# Minibinder variants against a Helicobacter helix-hairpin-helix protein

The target is the helix-hairpin-helix DNA-binding motif class 1 domain-containing protein from Helicobacter.

Target sequence (possibly one domain of the protein): MLYLYKSYLRIYIKWIKILVLMSGFLFAGFNFNTATKEELMGIKGIGEVKADAILEYREQREIKRVEDLLFIRGFGKKSVENIKEYLNTIEQKEVKEQ

Starting binder: SEAEELALEMLEGLQNISAVAKEPELSEDDRDWIESAIELLRVRIKESERMPGTEEAREVARYLREGIAEIEAEAKAKQ

A model of the two together, with the target as the first chain:
């Protein structure tokens, strides 16, 4: 009786840990190399075509900085500057809300 | 090493730009992208030259600059 109850608790705790881990991934901050297509499209100026281009590029080369997007066809200087400013704006809002 | 990784990034960038520049028709957006990508490549070349590195890294930088000149000449000749 007690052994079955402990086993049930371990399974339940395992599911809670999985849920917490998945929540952390959703709010781990933005990274072009790990972002999903939906997360990429959440950036102003990145639609489906640009998101697909990022996904294809990062399979062969890590995106270390926003400026690295300039190596991807379709990302001109103005587009990258707009993306950089958008990301900086989100970061500044998080700091100010503390 | 960091110099080798940067050289590979630049060589791949050059190949991608060259492939687009050789397409039979280029949109205005493609031409703008080529110009912007070459600008980034030039910046990366200067960064690579300031790194402590090997003679091979400097020879790669020369190869990259020659490749840029070829792309610019090809893009100018095509309309």
């Amino acid at each position: 009786m007690l052994y079955l109850y402990k086993s049930y608790l371990r399974i339940y705790i395992k599911w809670i840990k999985i849920l917490v881990l998945m929540s952390g991934f959703l709010f781990a901050g933005f990274n072009f190399n790990t972002a999903t297509k939906e997360e990429l499209m959440g950036i102003k100026g990145i639609g489906e075509v640009k998101a697909d281009a990022i996904l294809e590029y990062r399979e062969q080369r890590e995106i270390k900085r926003v400026e690295d997007l300039l190596f991807i066809r379709g990302f001109g200087k103005k587009s990258v500057e707009n993306i950089k400013e958008y990301l900086n704006t989100i970061e500044q809002k998080e700091v100010k809300e503390q | 090493s960091e110099a080798e990784e940067l050289a590979l990034e630049m060589l791949e960038g050059l190949q991608n730009i060259s492939a687009v520049a050789k397409e039979p028709e280029l949109s205005e957006d493609d031409r703008d992208w080529i110009e912007s990508a070459i600008e980034l490549l030039r910046v990366r070349i200067k960064e690579s030259e300031r790194m402590p590195g090997t003679e091979e890294a400097r020879e790669v930088a020369r190869y990259l600059r020659e490749g840029i000149a070829e792309i610019e000449a090809e893009a100018k000749a095509k309309q």

All structures and binding outcomes described here are computed predictions rather than measurements.

## Helix 2 against the target's L70 and F71

Round 1 makes the change W33->H in the binder's second helix. The tryptophan lies against target F71, I72 and R73 and hydrogen-bonds to the backbone of L70 and I72. The variant comes out behind the starting design in the prediction. It cannot be placed reliably on the target, probably because histidine is too small to cover the same surface.

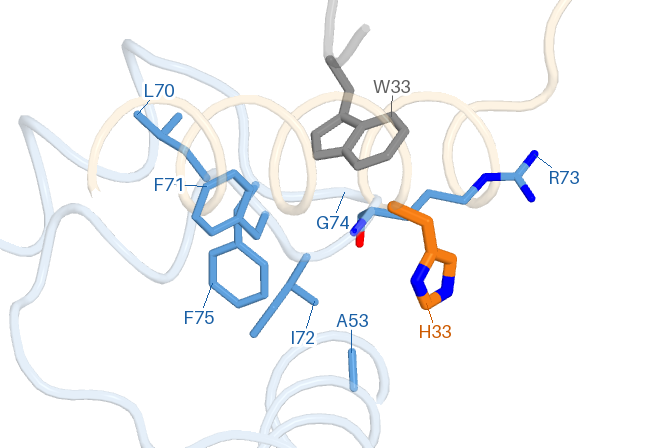
W33->H overlaid on the earlier pose near target L70 to F75, with the old side chain gray, the new one orange and target residues blue. The close-ups each come from a single predicted structure, whose polar contacts are dashed; the discussion ignores those that don't recur across predictions.

Round 2 tries L40->Y, further along helix 2, where leucine touches target L70 and F71. The change is expected to enhance affinity greatly, and the variant becomes the running best. Tyrosine keeps both contacts, extends to target E67 and D68, and hydrogen-bonds to D68, while binder W33 now also reaches target F75. A ring tipped with a hydroxyl seems well suited to this border between hydrophobic and acidic residues.

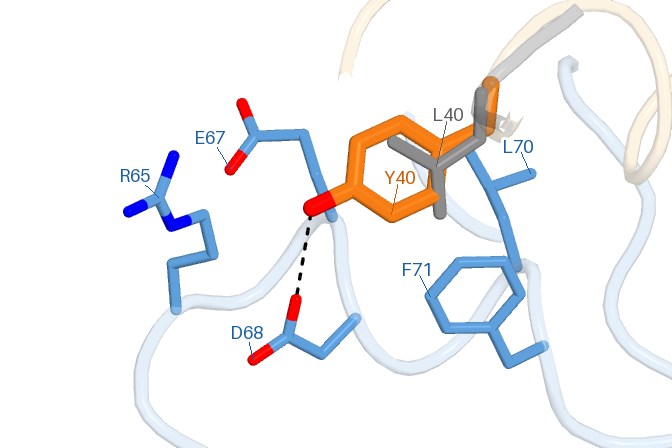
L40->Y beside target E67, D68, L70 and F71.

Round 3 repeats W33->H with Y40 present, so the tryptophan's contacts now include target F75. The prediction puts this variant far behind the running best. No dependable binding geometry emerges, which suggests that Y40 cannot make up for the missing indole ring.

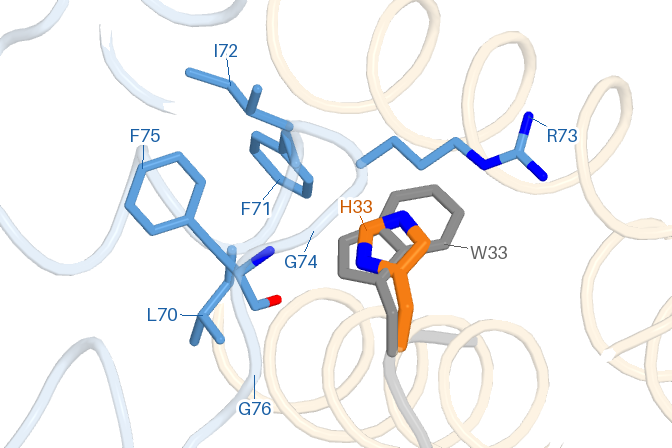
W33->H in the Y40 design, with target L70 to G76.

## Contacts with the target's R61 and the I72 to F75 loop

Round 4 shortens an acidic side chain in helix 1 with E12->D. The glutamate rests against target R61 and forms a salt bridge with it. The variant comes out ahead in the prediction, and D12 is carried forward with Y40. Aspartate keeps the salt bridge without the packing contact. A shorter side chain may lose less freedom on pairing, though the contacts alone do not explain the gain.

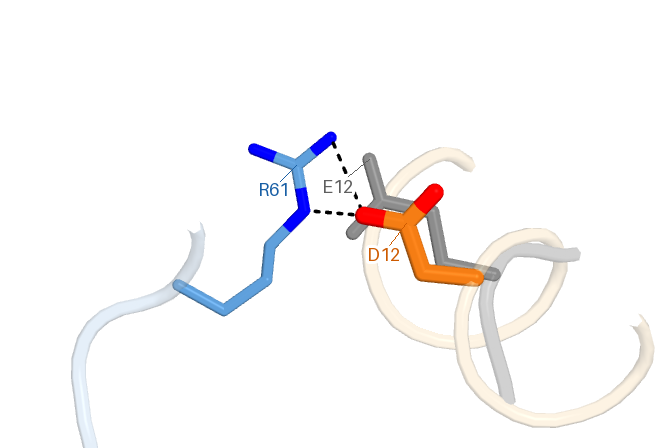
E12->D opposite target R61.

Round 5 tests W33->F, replacing the ring that spans target F71, I72, R73 and F75 and bonds to the target's backbone. A large reduction in affinity is expected, and the binder's placement becomes uncertain. Phenylalanine is aromatic but has no side-chain hydrogen-bond donor, whereas histidine has a donor on a small ring. The site appears to need the size and the donor that tryptophan combines.

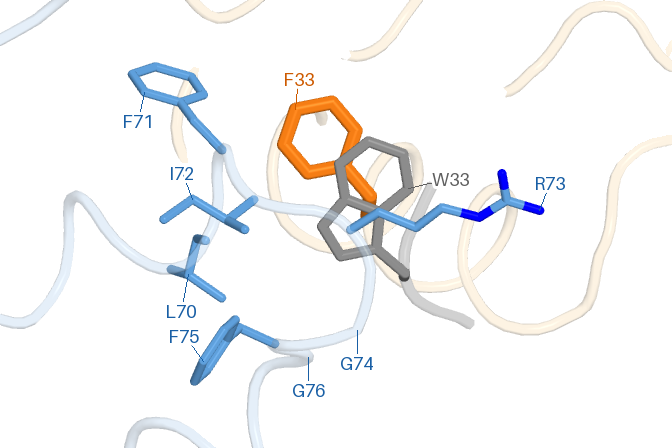
W33->F overlaid on the earlier pose, with target L70 to G76.

In round 6, D12->K reverses the charge of the binder residue paired with target R61. The variant falls far behind in the prediction and has no trustworthy bound arrangement. Lysine presumably turns attraction to the arginine into repulsion.

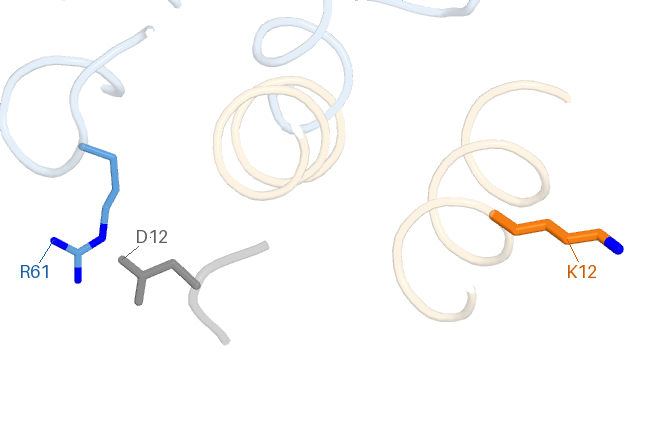
D12->K overlaid on the earlier pose, facing target R61.

## Around the target's D68 and F71

Round 7 introduces Y40->H where tyrosine contacts target E67, D68, L70 and F71. This is expected to reduce affinity sharply. Histidine still touches E67, L70 and F71 but loses both the packing and the hydrogen bond with D68, which forms a salt bridge with binder R44 instead. Leucine also lacks these D68 contacts, so tyrosine's reach is probably what sets it apart.

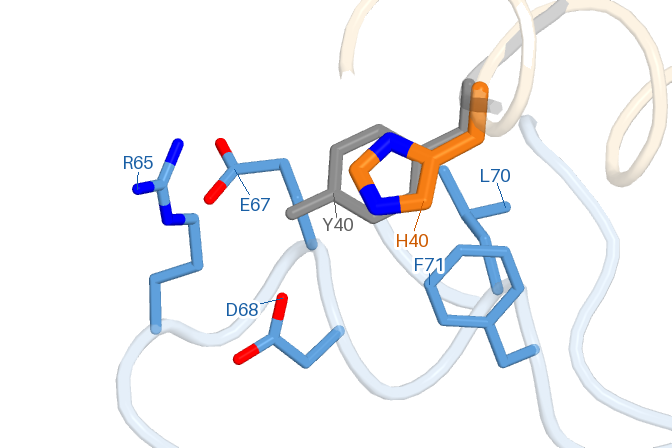
Y40->H among target E67, D68, L70 and F71.

Round 8 makes the change A37->L in helix 2, where alanine only grazes target L70 and F71. In the prediction, the variant comes out far behind. Its position on the target is unresolved, but a plausible reading is that leucine crowds a spot where the two proteins must approach closely.

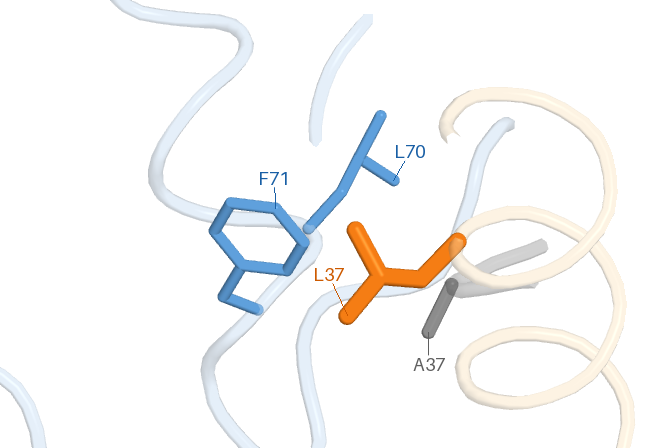
A37->L overlaid on the earlier pose, near target L70 and F71.

Round 9 places a ring on helix 1 with G13->F, at a glycine in marginal contact with target F71. Affinity is expected to drop. The phenylalanine does settle against F71, but binder L41 loses its own contact with that residue, and binder E5 loses a salt bridge to target K64. The added bulk seems to displace more useful contacts than it supplies.

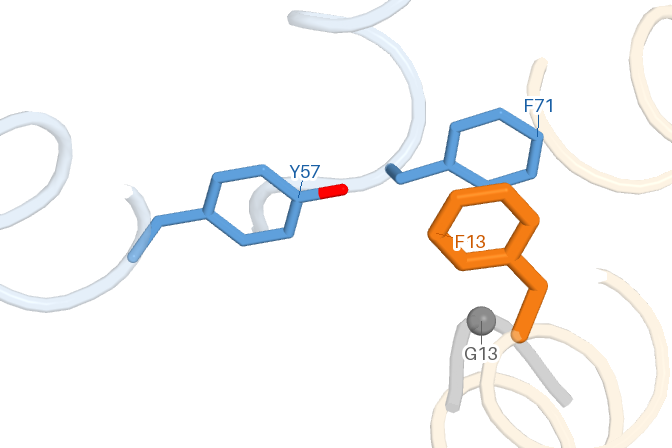
G13->F with target Y57 and F71.

## The target's basic residues R61, K64 and R65

Round 10 removes a positive charge from helix 2 with R44->Q. In the running best, this arginine sits close to the similarly charged target R65. The variant lands far behind in the prediction, with no reliable fit to the target. Relieving a repulsion would ordinarily help, so the contacts do not explain this result. R44 pairs with target D68 in some other variants, and its charge may be useful for that reason.

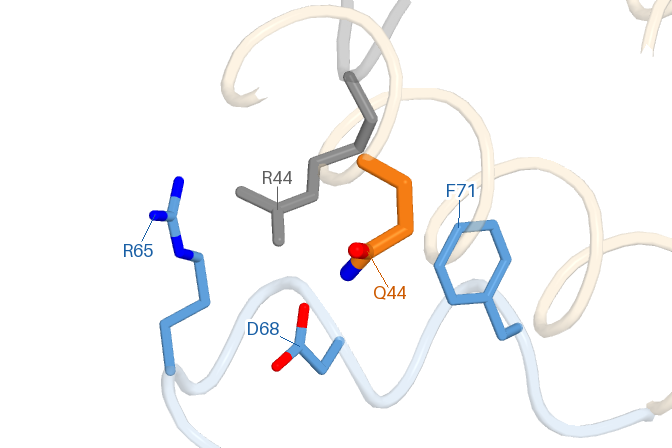
R44->Q overlaid on the earlier pose, with target R65, D68 and F71.

Round 11 tries E9->D in helix 1, where glutamate lies near another acid, target D68. Predicted affinity is essentially unchanged, and the running best keeps E9. Aspartate forms salt bridges with target R61 and K64, and binder E5 gains a backbone hydrogen bond to R61. The negative charge remains near D68, however, and the new polar contacts may do little more than repay the cost of shedding water.

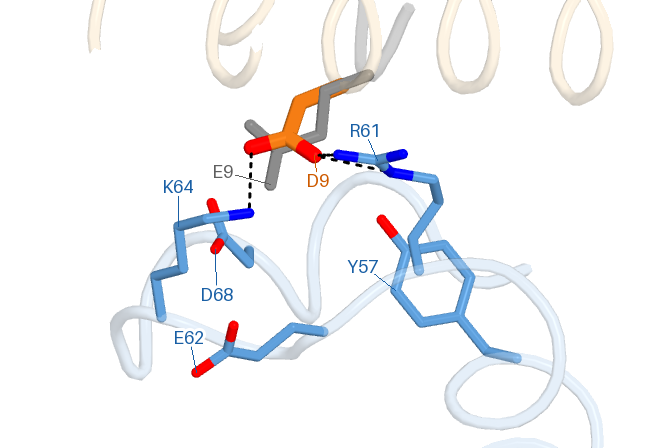
E9->D among target R61, K64 and D68.

## Along the target from F71 to K77

Round 12 makes the change V20->T at a helix 1 valine that leans on target R73. It is expected to reduce affinity greatly, and the complex cannot be modelled with confidence. Threonine has nearly the same shape as valine, so the likely problem is its hydroxyl, which replaces a methyl group suited to the nonpolar stem of the arginine.

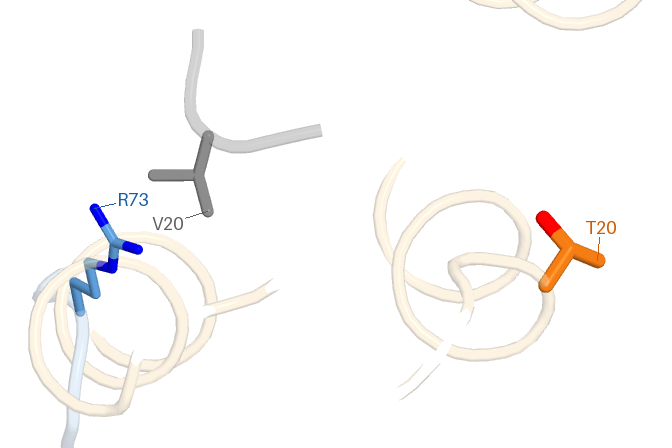
V20->T overlaid on the earlier pose, next to target R73.

Round 13 tests L41->Y on helix 2, where leucine sits against target F71. The prediction leaves this variant far behind, without a settled binding mode. There may be too little room here for a long, rigid ring with a polar tip.

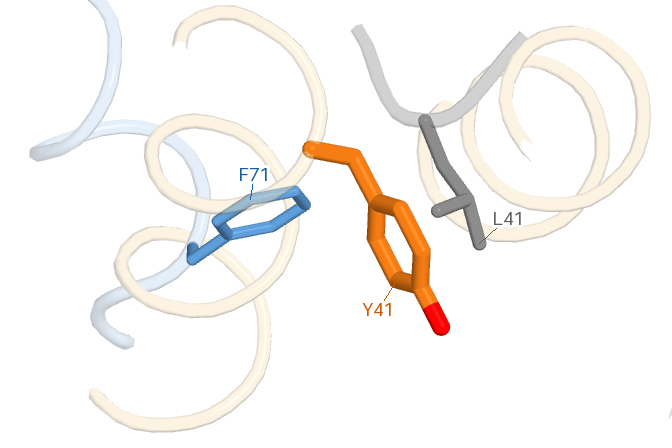
L41->Y overlaid on the earlier pose, beside target F71.

In round 14, S36->Q lengthens a helix 2 residue that touches target G76 and K77 and hydrogen-bonds to the K77 backbone. A steep loss of affinity is expected. The new contacts are uncertain, but glutamine is probably too long to make serine's close approach to the target's main chain.

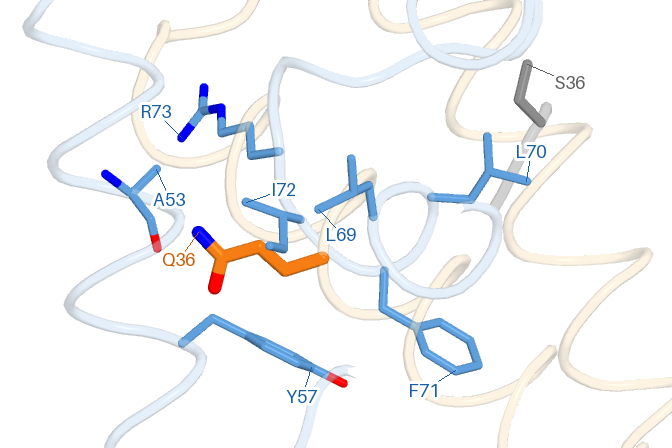
S36->Q overlaid on the earlier pose, with target Y57 and L69 to R73.

Round 15 uses L41->M to put a flexible side chain in place of the leucine touching target F71. The variant comes out far behind in the prediction, and no convincing complex forms in the model. Methionine is hydrophobic and similar in size, which suggests that leucine's branched shape matters.

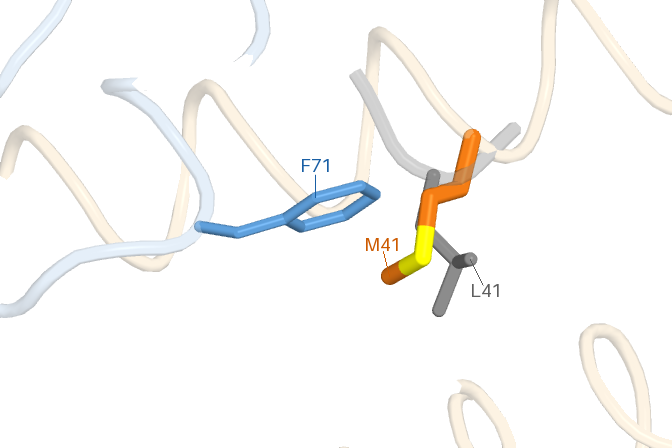
L41->M overlaid on the earlier pose, near target F71.

Round 16 trims the same neighbour of target F71 with L41->A. This is expected to reduce affinity by a wide margin, and the binder's position is again poorly defined. Alanine probably cannot reach the ring. With larger, similar-sized and smaller replacements all disfavored, the fit of leucine looks quite specific.

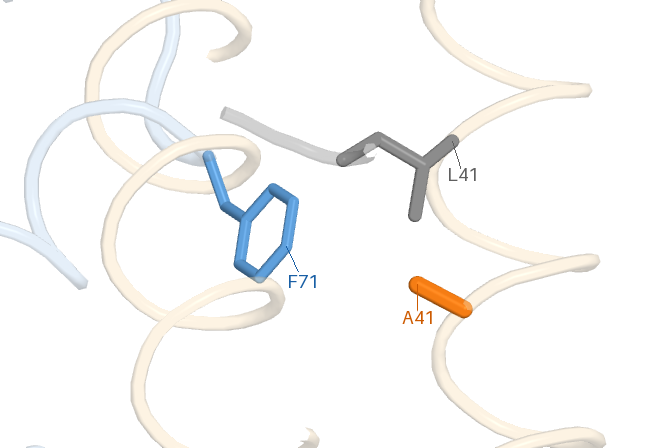
L41->A overlaid on the earlier pose, opposite target F71.

Round 17 applies S36->N to the serine that meets target G76 and K77. The variant trails far behind in the prediction. Asparagine still touches K77, and binder E9 gains a contact with target R61, but the G76 contact and the backbone hydrogen bond are gone. Together with the glutamine result, this points to a need for a small hydroxyl side chain.

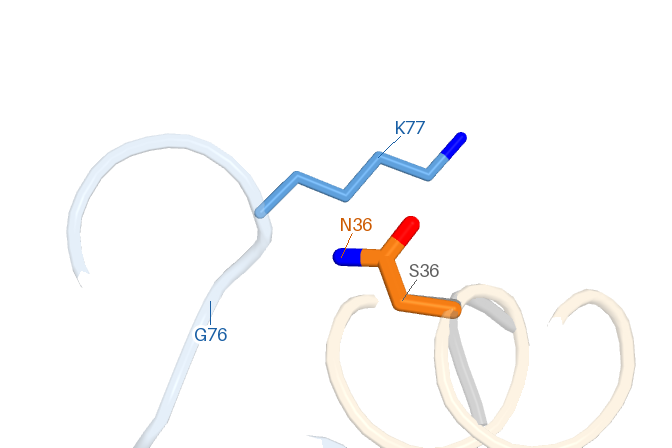
S36->N with target G76 and K77, the old binder overlaid on the new pose.

Round 18 makes the change D30->Y near the start of helix 2, where aspartate forms a salt bridge with target R73. Much weaker affinity is expected, and the variant has no well-defined placement. Tyrosine can stack with arginine in other settings, but here it apparently cannot replace the charge pair.

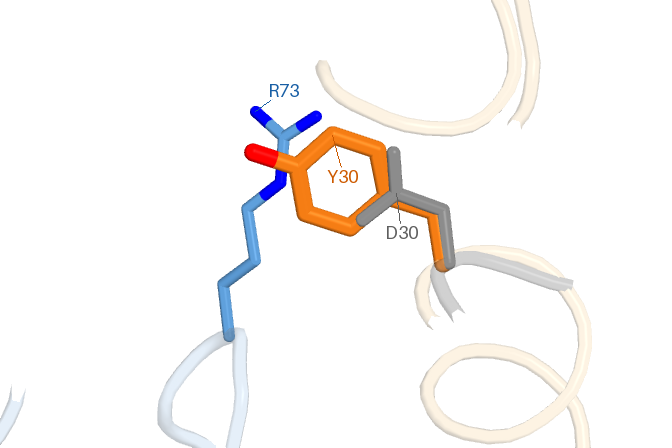
D30->Y overlaid on the earlier pose, by target R73.

## Helix 1 between the target's R61 and F71

Round 19 tries E9->L, replacing the glutamate that lies near target D68. The change is expected to enhance affinity and joins Y40 and D12 in the running best. Leucine nestles against target R61 and F71. It removes the like-charge pairing that both glutamate and aspartate have with D68 and adds nonpolar contact, and either effect could account for the gain.

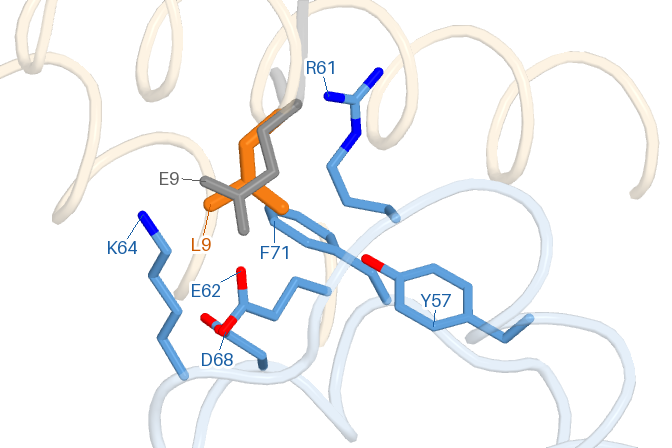
E9->L among target R61, K64, D68 and F71.

## The interface as a whole

The best design overall carries E9->L, E12->D and L40->Y. It comes out far ahead of the starting binder in the prediction, and its interface is modelled with confidence.

Final binder: SEAEELALLMLDGLQNISAVAKEPELSEDDRDWIESAIEYLRVRIKESERMPGTEEAREVARYLREGIAEIEAEAKAKQ

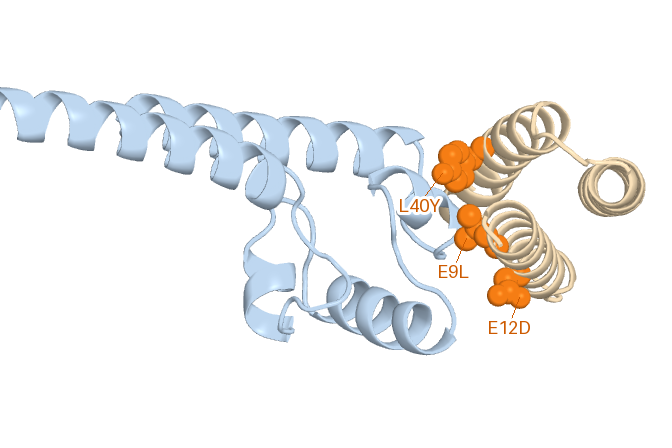
The final complex, with the target pale blue, the binder pale orange and the side chains that differ from the start as orange spheres.

The predictions favor a binder that surrounds target L70 and F71 with closely fitted side chains. Tryptophan at 33 covers the adjoining loop and bonds to the target's backbone, tyrosine at 40 reaches target D68, and leucines at 9 and 41 rest against F71. Small residues are preferred nearby: glycine at 13, alanine at 37, and serine at 36 for its hydrogen bond to the backbone of target K77.

Around this core, the predictions favor acids facing the target's arginines, with aspartate at 12 for R61 and at 30 for R73, along with a nonpolar valine at 20 beside R73. Binder E5, E23, E39 and E47 also form modelled salt bridges, with target K64, R73, K77 and R65 respectively, although no round tests them.

The changes to avoid, as predicted, are smaller rings at 33 or 40, extra bulk at 13, 36 or 37, a different shape at 41, a hydroxyl at 20, and loss of the acid at 12 or 30. Arginine is also favored over glutamine at 44, despite the positive charge of target R65 close by.